Designing a minibinder against bacterial ribosome hibernation promoting factor

Target, bacterial ribosome hibernation promoting factor: MNLQIQSHDFALTEGLRQHVETRLACALNHGQEVVTRIVVRLADVNGPRGGEDKSCSIEVRIKGAPALVVEDTQSDLYVAVDRASGRIGRTLDRYLARRREAAMPAASQQPSPAEERP

Starting binder, 94 residues: SDEAERVIERFFKKLGDRLFANFLRSLVKAIRTDPELARKQVAYLREYFVGKFPEKKDEIEKLIAELAKSMSGSPEERMKTFLEVMEKILKLID

The two are predicted to dock like this:
């Protein structure tokens, strides 16, 4: 499991890197054997839209399957990381459940795109 | 200290989880200097071990509760309890 963190328009602090690593360790705990790569994209999108524009995108690559992707935007980048990590964890859990069902008769074979629920 | 790092390395050798090893290093730093952050990270520690070893949930939760309670103590008390708890978890999952 390889983690790559990309930051846009700001320098990635050691504290933020460690926070991302912490949240992903817990969120992806059950998928350690199937997850091959994780790409986290952090951005400060302070355009004309104003202050709630810190984003965290998490892409989880799984061998032999489409990637899982979530994104969250908040006024605080740590909060964006927290919420995106929770969402990718739930998305992975749904993927693992569907994979388990696909090993059974009559299960759906088509993986779902990433979905989020608050 | 060197003892905390040795415990972290033992967890890495046992579990093969680099993200978790990095999390433990972050937790050790927080235990020393930021007990409010450490309390939050102890909740993540509980989540990790219960998720990984659900059959040992009751014992894990007892040990993690001891660690969480220690975050109200001195830095030395917090670190001592961390090391004791992590050693007990290593034996539990061995």
């Amino acid at each position: 499991m390889n983690l790559q963190i990309q930051s846009h328009d700001f320098a990635l602090t050691e504290g933020l890197r460690q926070h991302v690593e912490t949240r992903l360790a817990c969120a992806l705990n059950h998928g350690q054997e199937v997850v091959t790569r994780i790409v986290v994209r952090l951005a400060d999108v302070n355009g004309p839209r104003g202050g709630e524009d810190k984003s965290c995108s998490i892409e989880v690559r799984i061998k032999g399957a489409p990637a899982l992707v979530v994104e969250d935007t908040q006024s605080d980048l740590y909060v964006a990381v927290d919420r995106a990590s929770g969402r990718i964890g739930r998305t992975l859990d749904r993927y693992l459940a569907r994979r388990r069902e696909a090993a059974m008769p009559a299960a759906s074979q088509q993986p779902s795109p990433a979905e989020e629920r608050p | 200290s060197d003892e905390a790092e040795r415990v972290i390395e033992r967890f890495f050798k046992k579990l093969g989880d680099r993200l978790f090893a990095n999390f433990l290093r972050s937790l050790v730093k927080a235990i020393r200097t930021d007990p409010e952050l450490a309390r939050k990270q102890v909740a993540y520690l509980r989540e990790y071990f219960v998720g990984k070893f659900p059959e040992k949930k009751d014992e894990i939760e007892k040990l993690i509760a001891e660690l969480a309670k220690s975050m109200s103590g001195s830095p030395e008390e917090r670190m001592k309890t961390f090391l004791e708890v992590m050693e007990k978890i290593l034996k539990l999952i061995d």

The site on the target is mostly helical, running from Glu14 to Cys26 and continuing through a loop bearing Asn29 and His30 to Gln32. Nearby lie Met1 and the strand residues Leu3 and Ile38. The binder meets this surface with its second and third helices and the loop before the second. All structures and outcomes here come from computational predictions assessed at the interface, not from measurements. Every replacement is in the binder, and each variant is built on and compared with the running best, initially the starting design.

1. D17H and L19N alter a loop residue that rests on target Gln32 and a helix 2 residue that packs against target Leu3, Glu21, Leu24 and Ala25. Predicted affinity decreases, and the variant is dropped. The model cannot place this binder with confidence. A polar amide probably suits the largely hydrophobic patch poorly, although the histidine may share the blame.

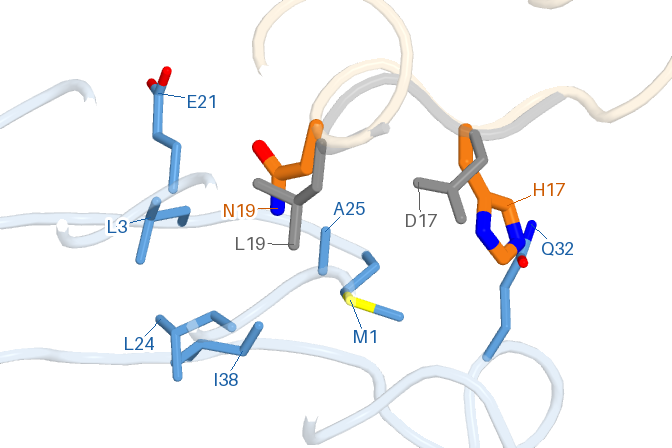
L19N and D17H, laid onto the earlier pose near target Leu3, Leu24, Ala25 and Gln32, with old side chains gray, new ones orange and target residues blue. Dashes in these pictures mark polar contacts in a single prediction; a bond that most other predictions lack is treated as absent in the text.

2. D17S replaces the same aspartate beside target Gln32, while Y48F removes the hydroxyl from a helix 3 ring lying on target Ala25 and Asn29. Predicted affinity is essentially unchanged, so neither is kept. Ser17 hydrogen-bonds to Gln32, Phe48 adds target Cys26 to its contacts, and binder Tyr44 reaches target His19. The bond from position 48 to Asn29 survives, since it runs through the backbone.

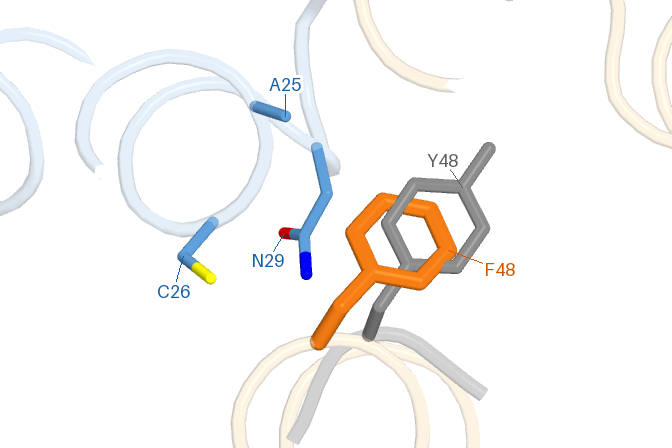
Y48F with target Ala25, Cys26 and Asn29.

3. Q41T shortens a helix 3 side chain that only grazes target Thr22. The result is a large increase in predicted affinity, and this variant becomes the running best. Thr41 has no lasting contact with the target, so the contacts do not explain the gain. Perhaps the shorter side chain lets its neighbors settle more closely.

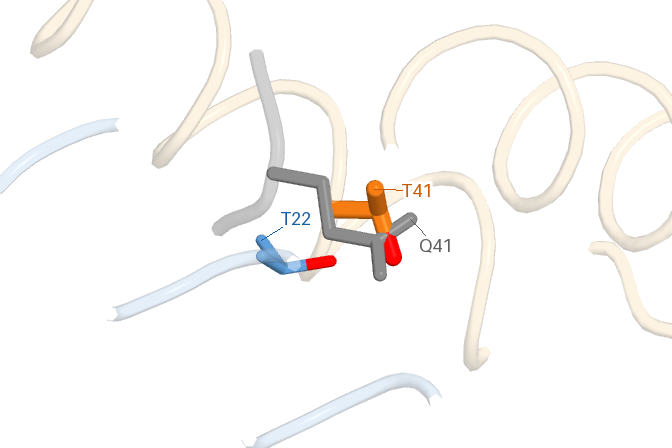
Q41T beside target Thr22.

4. D2E changes a helix 1 residue with no regular target contact, and Y44L replaces a helix 3 ring that packs on target Thr22 and Arg23. Predicted affinity decreases, and both are discarded. Glu2 stays clear of the target, while Leu44 touches Cys26 instead of the tyrosine's partners. Lost ring packing is the likelier cause, though it is not tested alone.

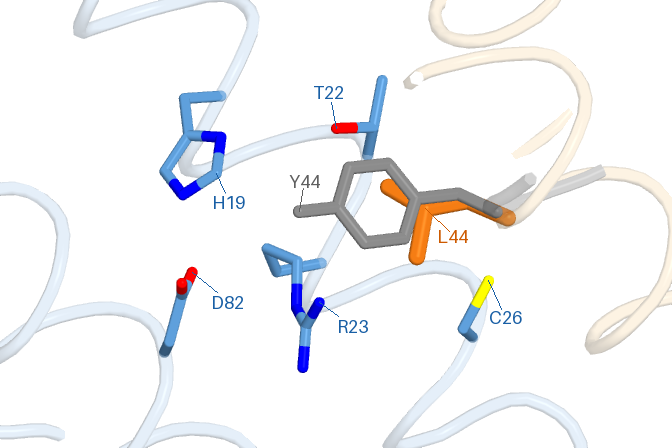
Y44L among target His19, Thr22, Arg23 and Cys26.

5. L19V trims one carbon from the leucine that sits against the target's Leu3, Leu24 and Ala25 patch. Predicted affinity decreases sharply, and Leu19 stays. Again no reliable binding pose emerges. Valine is hydrophobic but shorter, and its branch next to the backbone is less favorable in a helix, so the position seems to require reach and shape as well as nonpolar character.

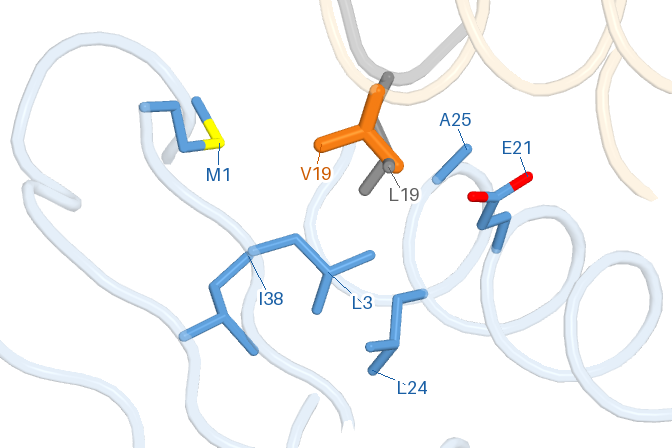
L19V facing target Met1, Leu3, Leu24, Ala25 and Ile38.

6. R18Q removes a charge from a helix 2 residue that makes no consistent target contact. With it comes Y48F, at the ring now touching target Ala25, Cys26 and Asn29. Predicted affinity increases, and both are carried forward. Binder Gln18 remains out of contact and Phe48 keeps the tyrosine's partners, so the contacts offer no explanation. Y48F also appeared in the neutral variant 2, but with a different companion and background, which leaves the credit unassigned.

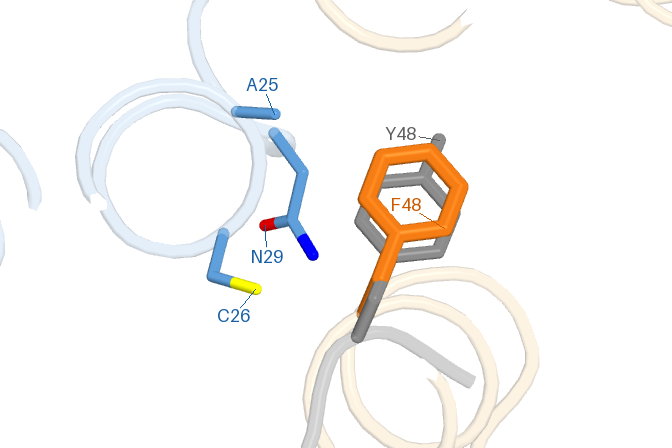
Y48F against target Ala25, Cys26 and Asn29.

7. D17N neutralizes the aspartate on target Gln32, and K52R replaces a helix 3 lysine that packs on target Asn29 and hydrogen-bonds to its backbone. Predicted affinity decreases, leaving the running best as it was. Asn17 gains a hydrogen bond to Gln32, but Arg52 merely brushes Asn29 and Gln32, and binder Phe23 loses target Ala25. The broad guanidinium group may fit this spot less well than lysine's small amine.

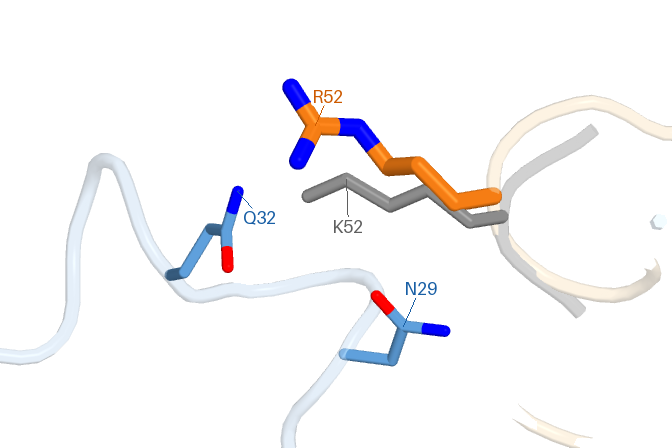
K52R near target Asn29 and Gln32.

8. A30S adds a hydroxyl to a helix 2 residue with no settled contact on the target. A decrease in predicted affinity follows, and Ala30 is retained. Ser30 makes only a glancing contact with target Gln18, which explains little. Serine's weaker preference for helices may be the cost.

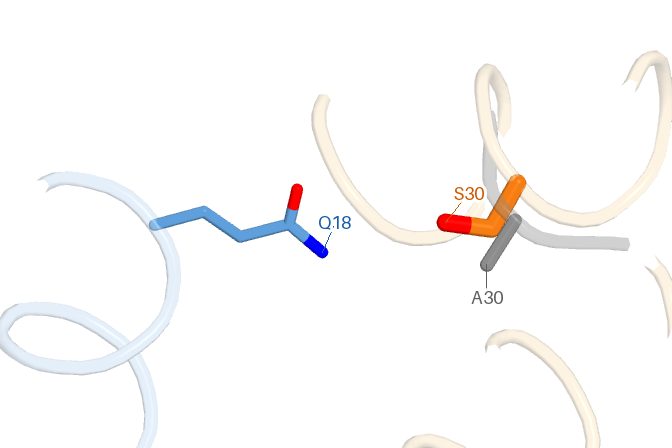
A30S near target Gln18.

9. N22R puts a long, positive side chain in place of a helix 2 asparagine that lightly touches target Glu21. Predicted affinity decreases, and the replacement is rejected. Yet Arg22 packs on Glu21 and forms a salt bridge with it. An exposed ion pair may not repay the cost of shedding water and immobilizing a flexible side chain.

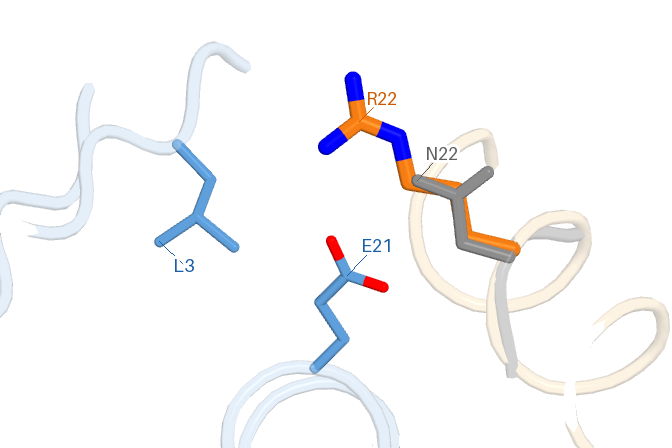
N22R with target Leu3 and Glu21.

10. D17N, at the aspartate against target Gln32, is now paired with F23M, which replaces a helix 2 ring packed on target Thr22 and Ala25. Here predicted affinity increases, and both join the running best. Asn17 packs on Gln32 and hydrogen-bonds to it, Met23 touches only Thr22, and binder Asn22 gains a hydrogen bond to target Glu21. Flexible methionine may let the two helices sit together more comfortably, but neither replacement is isolated.

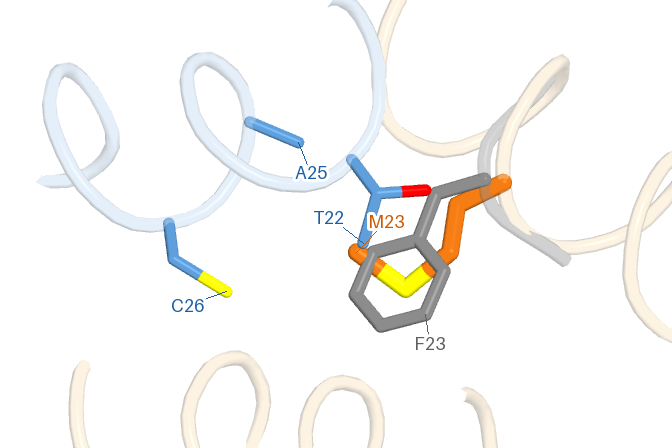
F23M beside target Thr22, Ala25 and Cys26.

11. L19M replaces the leucine now contacting target Met1, Leu3, Leu24 and Ala25, and Y44W enlarges the ring on target Thr22 and Arg23. Predicted affinity holds about level, and neither is adopted. Both keep their partners, with Met19 adding target Ile38 and Trp44 adding Cys26, while binder Gly51 loses its backbone hydrogen bond to target His30. A long hydrophobic chain and a large ring appear acceptable here, although opposing effects could be canceling.

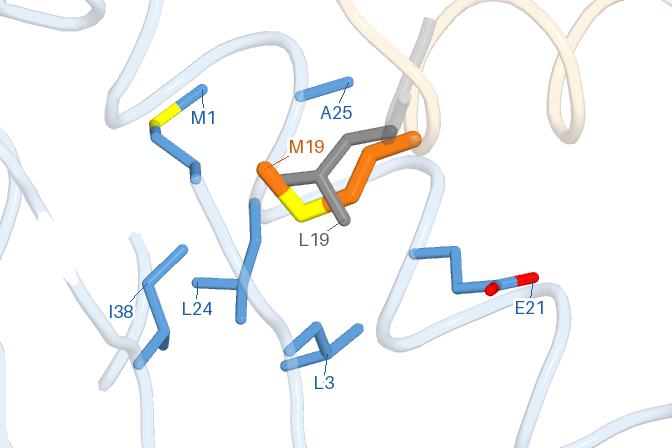
L19M amid target Met1, Leu3, Leu24, Ala25 and Ile38.

12. N22R returns, this time replacing an asparagine that both packs on target Glu21 and hydrogen-bonds to it. The decrease in predicted affinity is large, so Asn22 remains. The salt bridge forms again, but binder Asn17 loses its hydrogen bond to target Gln32 and binder Leu19 no longer packs on target Leu3. Arginine now displaces an established bond and seems to disturb its neighbors too, which may be why it costs more than in variant 9.

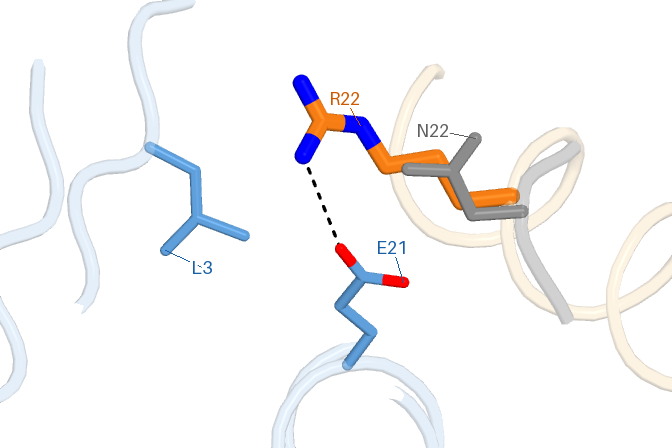
N22R next to target Leu3 and Glu21.

13. M23L swaps the methionine lying on target Thr22 for a branched side chain of similar size. Predicted affinity decreases, and methionine is kept. Leu23 still packs on Thr22, but binder Ser26, a turn further along, loses target Gln18. The less adaptable leucine may shift how helix 2 lies on the target.

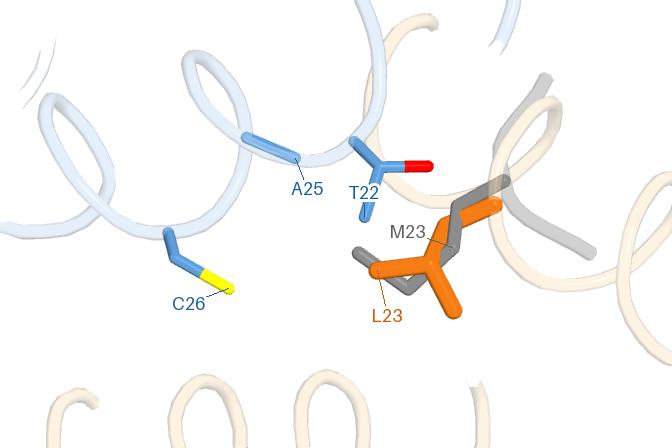
M23L with target Thr22, Ala25 and Cys26.

14. K52E reverses the charge of the lysine that now packs on target Asn29 and hydrogen-bonds to target Gln32. Predicted affinity decreases steeply, and the variant is set aside. Glu52 hydrogen-bonds to target Asn29 and His30, and contacts change widely. Binder Gln18, Leu37 and Glu47 engage target Gln32, Gln18 and Arg23 respectively, while binder Leu15 and Gly16 lose their backbone bonds to Gln32 and binder Asn22 its bond to Glu21. The binder appears to slip into a poorer arrangement once the lysine is gone.

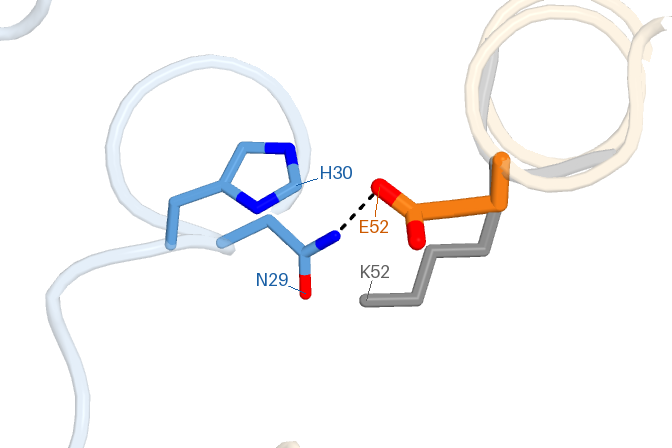
K52E near target Asn29 and His30, with the old binder laid onto the new pose.

15. F20L replaces a helix 2 ring in faint contact with target Ala25, and E47D shortens a helix 3 glutamate that packs on target Cys26. Predicted affinity decreases, so neither goes forward. Leu20 is as marginal as the phenylalanine was, and Asp47 only skims Cys26 and Asn29. Lost reach at position 47 is a plausible cause, but Phe20 might also support the binder's own core.

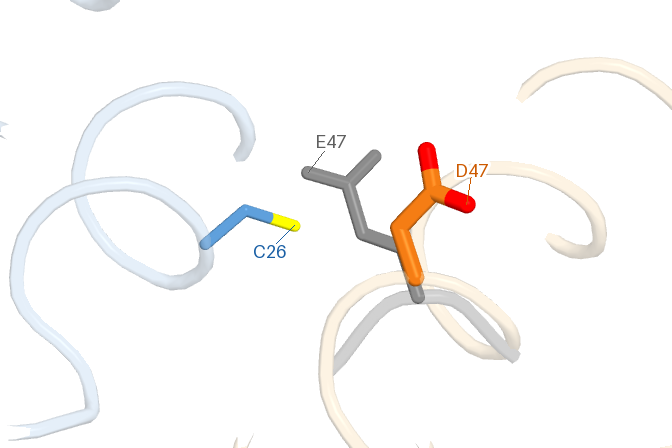
E47D beside target Cys26.

16. F48I substitutes a branched aliphatic side chain for the ring on target Ala25 and Asn29. Predicted affinity decreases greatly, and Phe48 stays. Ile48 keeps those partners and the backbone bond, and adds Cys26. Binder Tyr44 and Lys52 gain hydrogen bonds to target Arg23 and Asn29 respectively, while binder Gly16 loses its bond to target Gln32. These contacts hardly account for so large a loss. Since tyrosine and phenylalanine both serve here, a flat ring probably fits the surface better.

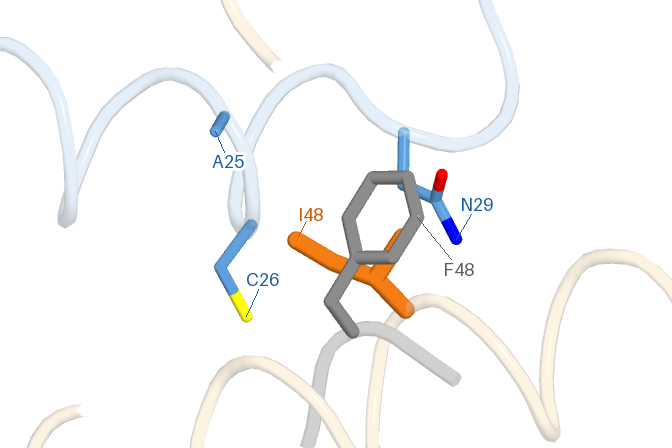
F48I against target Ala25, Cys26 and Asn29.

The best design overall is variant 10, which carries D17N, R18Q, F23M, Q41T and Y48F. Its interface is modelled with confidence, and its predicted affinity is far above that of the starting design.

Final binder: SDEAERVIERFFKKLGNQLFANMLRSLVKAIRTDPELARKTVAYLREFFVGKFPEKKDEIEKLIAELAKSMSGSPEERMKTFLEVMEKILKLID

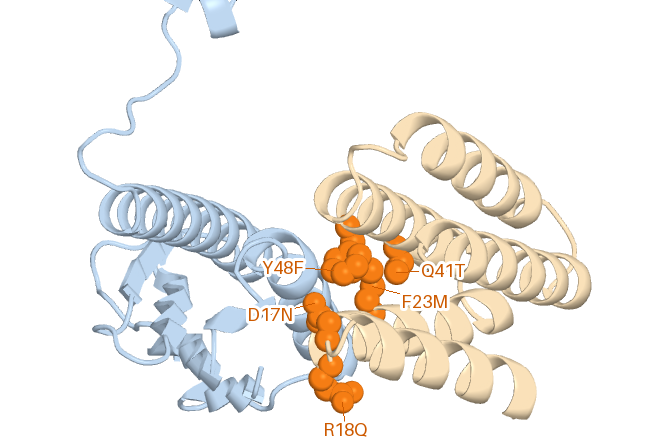
The whole final complex, with the target pale blue, the binder pale orange and the side chains that differ from the start as orange spheres.

Against this target, the predictions favor a hydrophobic anchor of leucine's reach at binder position 19, set against target Met1, Leu3, Leu24 and Ala25. Along the target helix they favor aromatic rings at binder 44, over Thr22 and Arg23, and at binder 48, over Ala25 and Asn29. Between the binder's helices, methionine at 23 is preferred to leucine against target Thr22, and threonine at 41 is strongly preferred to glutamine despite making no steady contact.

Polar contacts frame this center. Target Gln32 bonds with binder Asn17, Lys52 and the backbone of Leu15 and Gly16, while target Glu21 is better served by binder Asn22 than by arginine. In the final model, binder Glu47 also packs on target Cys26, and binder Lys29 pairs with target Glu14, a contact no variant tests. The predictions disfavor valine at 19, arginine at 22, serine at 30, isoleucine at 48 and glutamate at 52. Less certainly, because they come in paired replacements, they also disfavor asparagine at 19, leucine at 44, aspartate at 47 and arginine at 52.